The target is 4'-phosphopantetheinyl transferase from Acinetobacter, and the sequence shown may be one domain of it.

Target sequence: MIHLHIQPLDHIVGEAPAMKRRRLDEAQRAQLRSYQRRLIAQVTGKAVEQLQIEANEFGKPILKCPNTFQFNQSHSQHSYAMAISDEIAQIGVDVEDLQRQVRFEALAAHAFHPEEMHTWQALNYDRQFWFKVWTIKEAVLKAHGMGIRLSLNTLNTHAHPTWDFGMVEHELLGSFYYQNIITAHTMLTVAYPSTHLLQDIHWF

Starting binder sequence: MAKKKTIDEARKLFLKFMKNEAFMKKSVKLIEKEGEDEVLEHVVFMSGVDPKDLKKAKKLFRKNFRRYVKKYKKRKRR

Predicted complex (target, then binder):
């Protein structure tokens, strides 16, 4: 089972003016760190002060206490997401705001596999599909967690136009399941090694 | 880079999908929305079969697919 959380960033660190948010100040970053620890405490049953989180050699945060759980988090300009599991050690999550302005074609020219590009073209360059492909690749790389270098256009997600899950295989990474969730404002993807069974999602 | 599977190799992975509870839950829900034929086609695609063999594999796996779907639905009604 994977416990999954998503929240607007404003609900955590307070609302910015209607102007574009550029950076969190130190007080807001502290609020986010406190929120993160409360979420982990909620799922693991540990007191906040008992939690020990350390980065691995590639910068991925790893839960050292309790060591029976692992987690991954992602945030965008407007959204925060966390995935936690006591079964999946290599877990990755990525979130993107669906209203984010992106150089869709320029990034796809370097990042999309030819099959992904063909599907995207057949969908009349649908932006939700673009974010689906993008978040799958990011979540898989984060689940792998070893800082591997590869050309993203060699990573074929086999993303389906309408399905919200799938499997990707790459010689350098191995094989991963992924699951996509579209909310009103986000594309959210969780990924983990296919050595596990496909997981149920529990919202918290 | 991806290695394409023969029909026999793809059948093994297909059977793993049919025995996975979360996969069957998602598949049955999608069948209600998109129809059995569409879902079967994508499941066969996920099995990694050579695209040239996709239609043939779909035909060969259909009876088992229907059986596992029916079995899953019956088990969940208890």
């Amino acid at each position: 089972m994977i416990h999954l959380h998503i929240q607007p960033l404003d609900h955590i660190v307070g609302e910015a003016p209607a102007m574009k948010r550029r950076r969190l100040d130190e007080a807001q970053r502290a609020q986010l760190r406190s929120y993160q620890r409360r979420l982990i405490a909620q799922v693991t049953g540990k007191a906040v002060e008992q939690l020990q989180i350390e980065a691995n050699e590639f910068g991925k945060p790893i839960l050292k206490c309790p060591n029976t759980f692992q987690f991954n988090q992602s945030h965008s300009q407007h959204s925060y997401a966390m995935a936690i599991s006591d079964e999946i050690a290599q877990i990755g999550v990525d979130v993107e705001d669906l209203q984010r302005q992106v150089r869709f074609e320029a990034l796809a020219a370097h990042a999309f596999h030819p099959e992904e590009m063909h599907t995207w073209q057949a969908l009349n360059y649908d932006r939700q599909f673009w974010f689906k492909v993008w978040t799958i690749k990011e979540a898989v790389l984060k689940a792998h967690g070893m800082g591997i270098r590869l050309s993203l256009n060699t990573l074929n997600t086999h993303a389906h136009p309408t399905w919200d899950f799938g499997m990707v295989e790459h010689e350098l990474l191995g094989s991963f399941y992924y699951q996509n969730i579209i909310t009103a404002h986000t594309m959210l993807t969780v990924a983990y090694p296919s050595t596990h069974l496909l997981q149920d999602i529990h919202w918290f | 880079m991806a290695k394409k599977k023969t029909i026999d190799e793809a059948r093994k992975l297909f059977l793993k999908f049919m025995k996975n509870e979360a996969f069957m839950k998602k598949s049955v829900k999608l069948i209600e929305k998109e129809g059995e034929d569409e879902v079967l086609e994508h499941v066969v695609f996920m099995s990694g079969v050579d695209p040239k063999d996709l239609k043939k594999a779909k035909k060969l796996f259909r009876k088992n697919f229907r059986r596992y779907v029916k079995k899953y639905k019956k088990r969940k009604r208890r």

Every structure here is a computed model, and every statement about stronger or weaker binding rests on computed predictions, not laboratory measurements.

Problem: The starting design is the first baseline. On its helix 1, F17 makes only slight contact with the target's Y177. On helix 2, A22 lightly brushes the target's L198, Q199 and D200. A mutant carries two substitutions, F17W and A22V. True or false: F17W with A22V makes the binder a weaker predicted binder of the target.

Solution: False; it is predicted to become a stronger binder, and both substitutions enter the baseline. W17 now rests against the target's M167 and Y177, while V22 sits firmly against L198, Q199 and D200. A likely reason is that the larger side chains cover more of the target's surface, though the pair was tested together and the credit can't be divided.

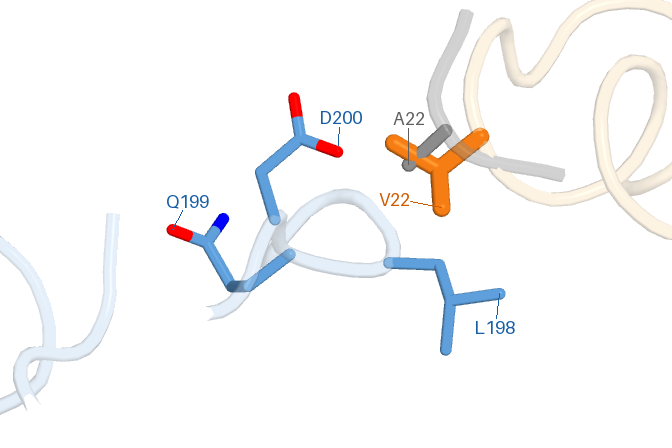
Close-up of A22V, with the old side chain gray, the new one orange, and the target's L198, Q199 and D200 blue. Throughout, dashed lines are the polar contacts of just the one model drawn; the text follows the consensus of the predictions, so the two can differ.

Problem: A2 lies in the loop at the start of the binder, where its small methyl group touches the target's E169. The next mutant has one substitution, A2V. Is predicted binding to the target enhanced by the A2V variant?

Solution: Yes, enhanced, and V2 joins the baseline. The valine keeps the contact with E169 and adds one with the target's H170. Its larger nonpolar side chain probably buries a little more surface, and since nothing else changed, the gain belongs to this substitution.

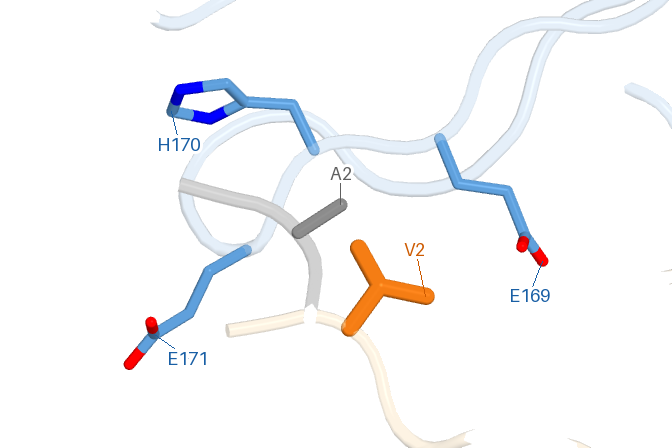
Close-up of A2V beside the target's E169, H170 and E171.

Problem: H42 sits on helix 3, against the target's H160 and W163. The substitution is H42Y, which exchanges one ring for a larger one carrying a hydroxyl. Is the H42Y variant a stronger predicted binder than the baseline?

Solution: No, it is predicted to be weaker, so H42 stays. Y42 still touches H160 and W163 and even gains a hydrogen bond to the backbone of the target's H158. Meanwhile the binder's M46 loses its contact with the target's F165. The bulkier ring may cost more in neighboring packing than its new bond repays.

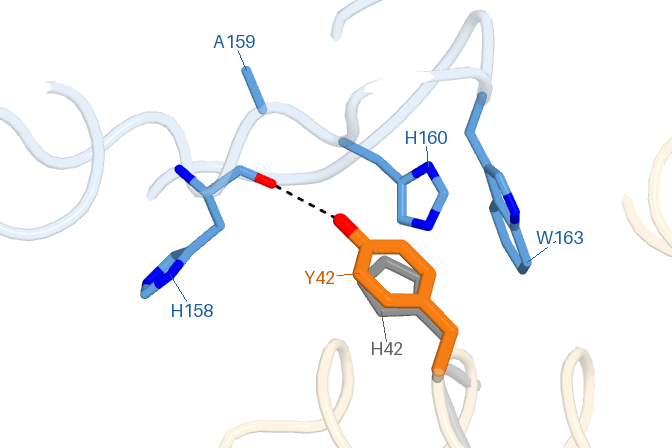
Close-up of H42Y beside the target's H158, A159, H160 and W163.

Problem: V22 on helix 2 packs against the target's L198, Q199 and D200. M46 on helix 3 packs against W163, F165 and G166. This mutant combines V22W and M46Y. True or false: V22W with M46Y makes the binder a weaker predicted binder.

Solution: True; it is predicted to become much weaker, and the baseline is unchanged. The model doesn't settle on a trustworthy placement, so there are no new contacts to read. Both substitutions bring in large aromatic rings, and one or both may simply be too big for the space, but the test can't say which.

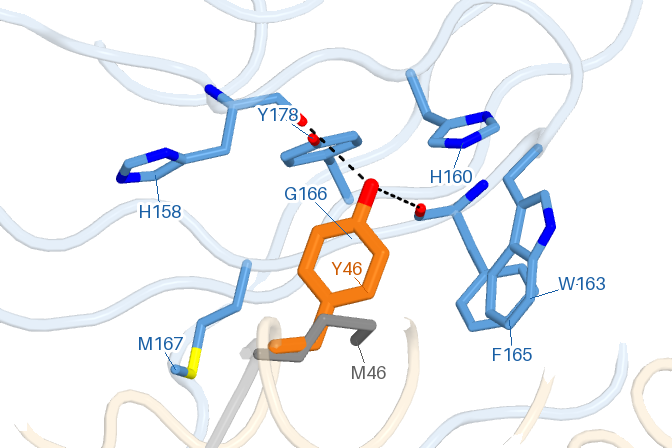
Close-up of M46Y beside the target's H158, H160, W163, F165, G166, M167 and Y178.

Problem: V22 still packs against the target's L198, Q199 and D200. Farther along helix 2, E34 hydrogen-bonds to the target's T162 and W163. The substitutions are V22K and E34F. Is predicted binding enhanced by the V22K and E34F variant?

Solution: No, it is greatly diminished, and neither substitution is kept. Again no reliable bound arrangement emerges, so the new contacts are unknown. Phenylalanine cannot replace the hydrogen bonds of E34, which may be part of the loss. The share due to V22K remains open.

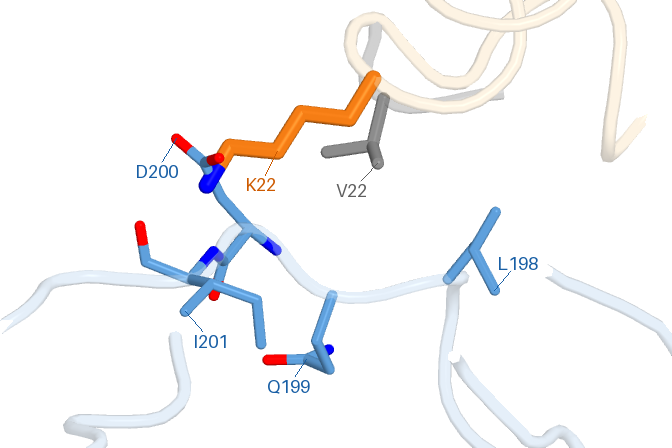
Close-up of V22K, laid onto the earlier design's pose, beside the target's L198, Q199, D200 and I201.

Problem: Two binder residues have no lasting contact with the target: V49, in a loop, and L60, on helix 4. The mutant trims both, with V49A and L60V. Is the V49A and L60V variant a stronger predicted binder than the baseline?

Solution: No, weaker, so V49 and L60 remain. The new side chains don't touch the target either, and the contacts therefore don't explain the result. Both substitutions shrink a nonpolar side chain, which might loosen the binder's own packing.

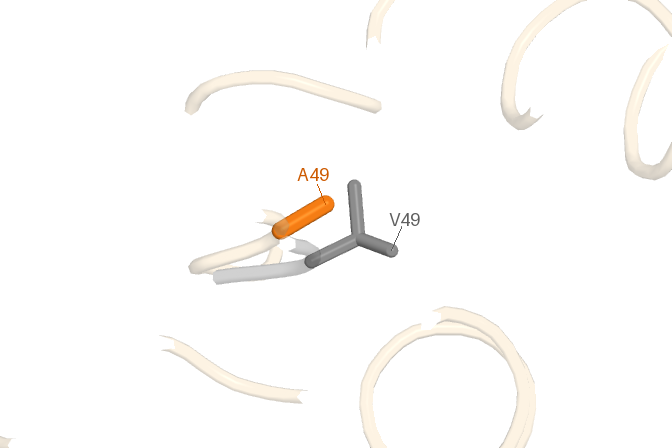
Close-up of V49A, where no target residue is close enough to be drawn.

Problem: V2, in the opening loop, packs against the target's E169 and H170. The substitution V2T keeps a similar size but swaps a methyl group for a hydroxyl. True or false: V2T makes the binder a weaker predicted binder.

Solution: True; it is predicted to become weaker, and V2 stays. T2 holds no steady contact with the target. The more polar side chain probably gains less from being buried here, and as a lone substitution it accounts for the whole drop.

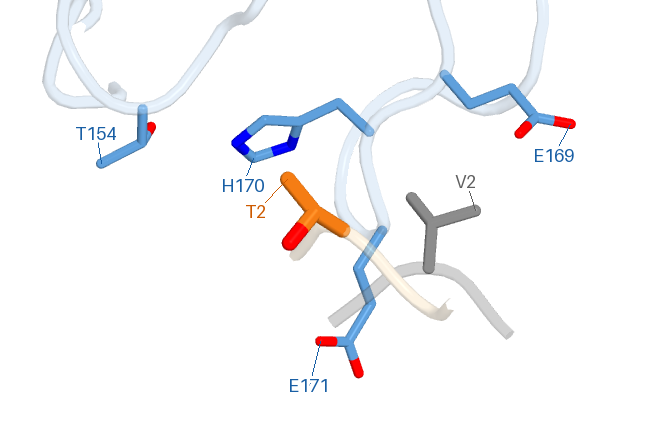
Close-up of V2T beside the target's T154, E169, H170 and E171.

Problem: On helix 2, E32 makes no steady contact with the target, while E34 hydrogen-bonds to the target's T162 and W163. The substitutions are E32D and E34H. Is predicted binding enhanced by the E32D and E34H variant?

Solution: No, diminished, and both glutamates stay. H34 only grazes T162, D32 remains out of contact, and the binder's L30 no longer packs against the target's F165. Losing the hydrogen bonds at 34 is a plausible cause, although E32D was not tested apart from it.

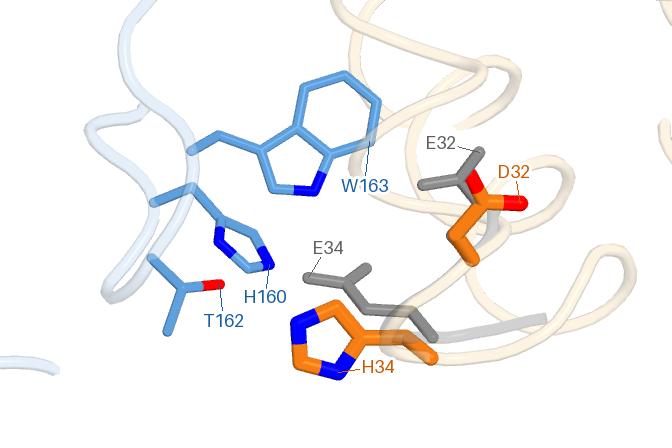
Close-up of E34H and E32D beside the target's H160, T162 and W163.

Problem: W17 on helix 1 packs against the target's M167 and Y177 and also hydrogen-bonds to Y177. The substitution is W17M, a slimmer and more flexible side chain. Is the W17M variant a stronger predicted binder than the baseline?

Solution: Yes, stronger, and M17 enters the baseline. M17 itself touches Y177 and L197 only lightly. Around it, V2 reaches the target's G174, N20 packs against L197, and K4 takes over from K5 the salt bridge with E169. Some contacts go, namely K26 with L198 and H42 with H160. The smaller side chain may let the surrounding residues settle better.

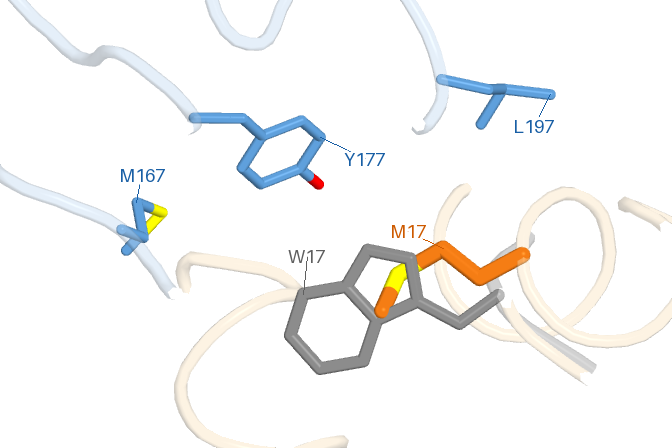
Close-up of W17M beside the target's M167, Y177 and L197.

Problem: M17 lightly touches the target's Y177 and L197. F23, on helix 2, packs against F165 and L198. The substitutions are M17V and F23Y. True or false: M17V with F23Y makes the binder a weaker predicted binder.

Solution: True; it becomes weaker by prediction, and M17 and F23 stay. V17 and Y23 touch the same target residues as before. The changes lie elsewhere: E38 gains a hydrogen bond to the target's H160, and M46 trades F165 and G166 for M167 and L198. Tyrosine's hydroxyl may sit poorly against nonpolar F165 and L198, but M17V could equally be involved.

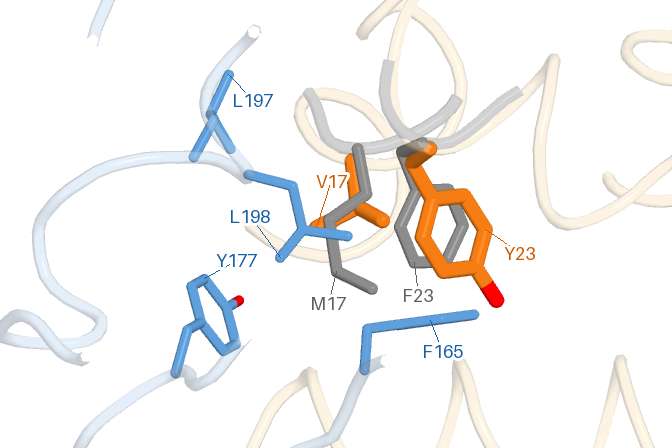
Close-up of F23Y and M17V beside the target's F165, Y177, L197 and L198.

Problem: N20, in a loop, packs against the target's L197 and hydrogen-bonds to the backbone of L198. E34 hydrogen-bonds to T162 and W163 and packs against W163. The substitutions are N20G and E34V. Is predicted binding enhanced by the N20G and E34V variant?

Solution: No, it is greatly diminished, and the baseline holds. G20 barely meets L197, and V34 barely meets W163. K26 gains packing on L198 and M46 on M167, but V2 loses G174, F45 loses M167, and M46 loses its backbone hydrogen bond to Y177. Both substitutions remove side chains that hydrogen-bond, which probably matters, in unknown proportions.

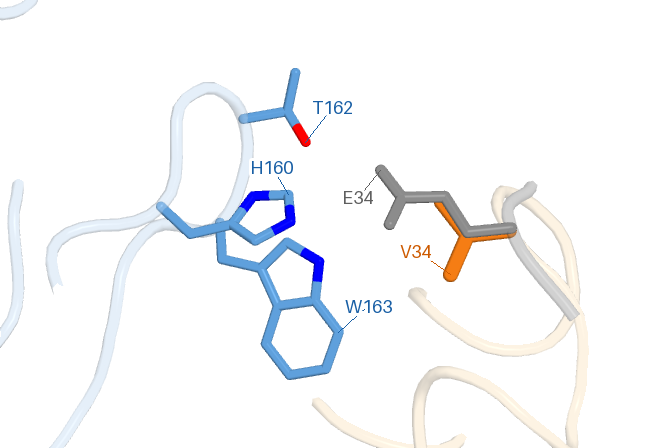
Close-up of E34V beside the target's H160, T162 and W163.

Problem: With M17 now in the baseline, H42 packs against the target's W163. H42Y is tried again in this new setting. Is the H42Y variant a stronger predicted binder than the baseline?

Solution: No, weaker, and H42 stays. Y42 packs against W163 and G166 and hydrogen-bonds to the backbone of the target's H158, yet M46 loses its backbone hydrogen bond to Y177. As before, the larger ring's own gains seem to come at a neighbor's expense.

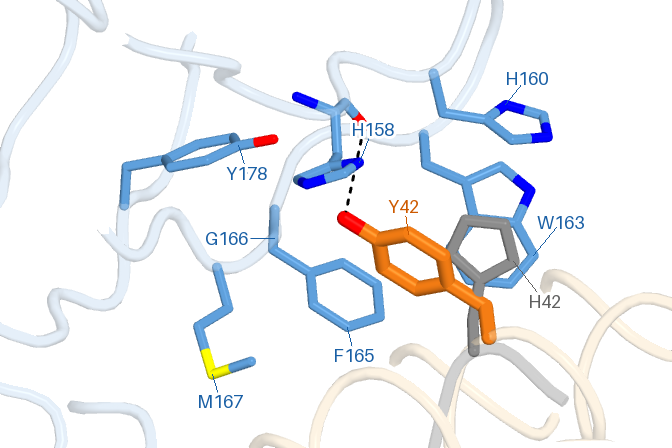
Close-up of H42Y beside the target's H158, H160, W163, F165, G166, M167 and Y178.

Problem: R77, near the end of the chain, has no steady contact with the target. The substitution is R77K, one positive charge for another. True or false: R77K makes the binder a weaker predicted binder.

Solution: False; its predicted binding barely shifts, and R77 is retained. K77 doesn't touch the target either. Keeping the charge at a site away from the interface would be expected to change little.

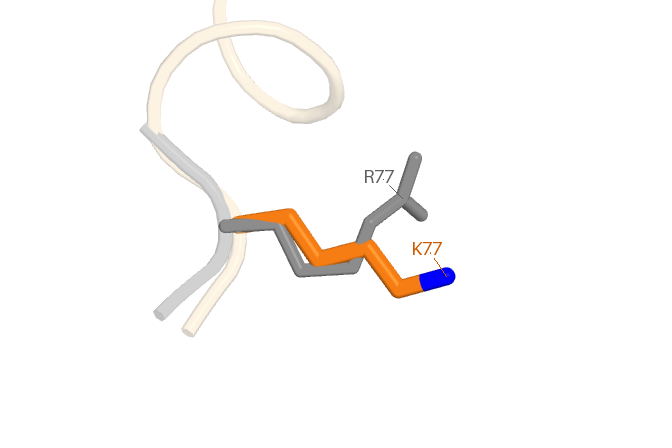
Close-up of R77K, where no target residue is close enough to be drawn.

Problem: I7 on helix 1 has no steady contact with the target. E34 hydrogen-bonds to the target's T162 and W163 and packs against W163. The substitutions are I7V and E34D. Is predicted binding enhanced by the I7V and E34D variant?

Solution: Yes, enhanced, and both join the baseline. D34 keeps the hydrogen bond to W163 but gives up the one to T162 and the packing, while V7 stays out of contact. The contacts alone don't explain the gain. Aspartate does preserve the negative charge, and I7V may contribute too.

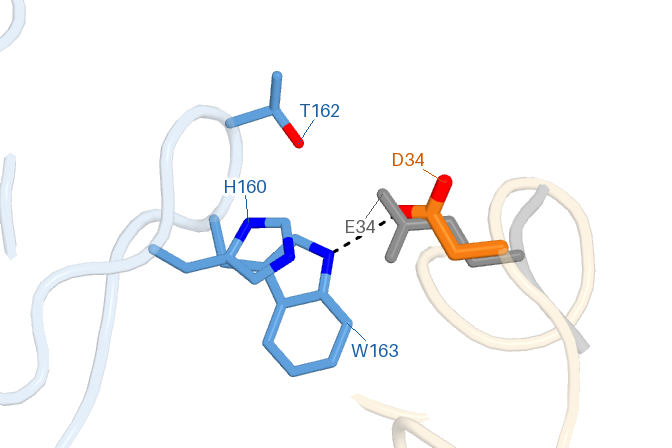
Close-up of E34D beside the target's H160, T162 and W163.

Problem: D34 hydrogen-bonds to the target's W163. H42 packs against W163 and F165 and hydrogen-bonds to the backbone of F165. The substitutions are D34H and H42Y. Is the D34H and H42Y variant a stronger predicted binder than the baseline?

Solution: No, weaker, and neither is kept. H34 hydrogen-bonds to T162 and W163 and packs against W163; Y42 packs against W163 and G166 and bonds to the backbone of M167. Against that, V2 loses E171 and K16 loses L197. More contacts at the changed sites don't guarantee a better prediction, and the blame can't be split.

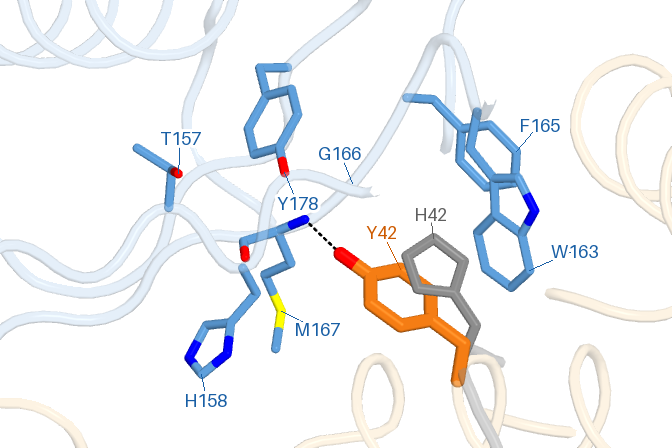
Close-up of H42Y beside the target's T157, H158, W163, F165, G166, M167 and Y178.

The best design is therefore the baseline with A2V, I7V, F17M, A22V and E34D relative to the start. It is predicted to bind far better than the starting design.

Final binder sequence: MVKKKTVDEARKLFLKMMKNEVFMKKSVKLIEKDGEDEVLEHVVFMSGVDPKDLKKAKKLFRKNFRRYVKKYKKRKRR

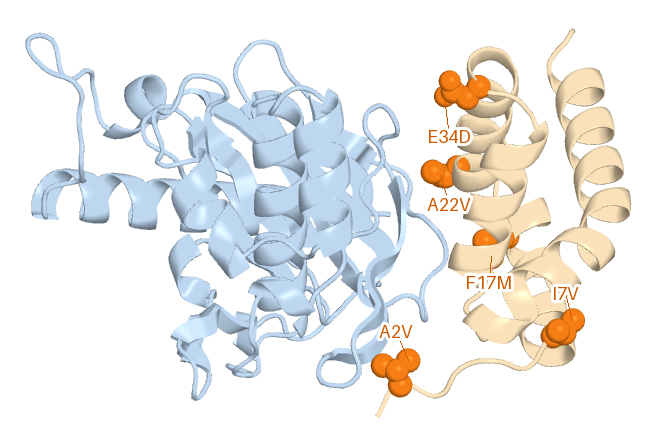
The whole final complex, with the target pale blue, the binder pale orange, and the side chains that differ from the start shown as orange spheres.

What does this target want from a binder? The predictions favor a nonpolar center, where F23, L30 and M46 meet the target's F165 and its neighbors, with F45 against H158 and M167. Around it they favor polar partners: K4 for E169, K26 for D164, and N20 for the backbone of L198. Most of these are read from contacts, not tested alone.

The clearest lesson is at position 2, where valine beats both alanine and threonine in single substitutions. At 42, histidine is preferred to tyrosine in two separate solo tests. At 17, methionine beats tryptophan, so filling more space is not always better. At 34, an acid is present in every favored design, while phenylalanine, histidine and valine all appear in weaker mutants, always alongside another change. At 22, valine looks suitable and tryptophan or lysine risky, with the same caution. Away from the interface, trimming V49 and L60 together is also predicted to hurt, so residues that never touch the target still deserve care.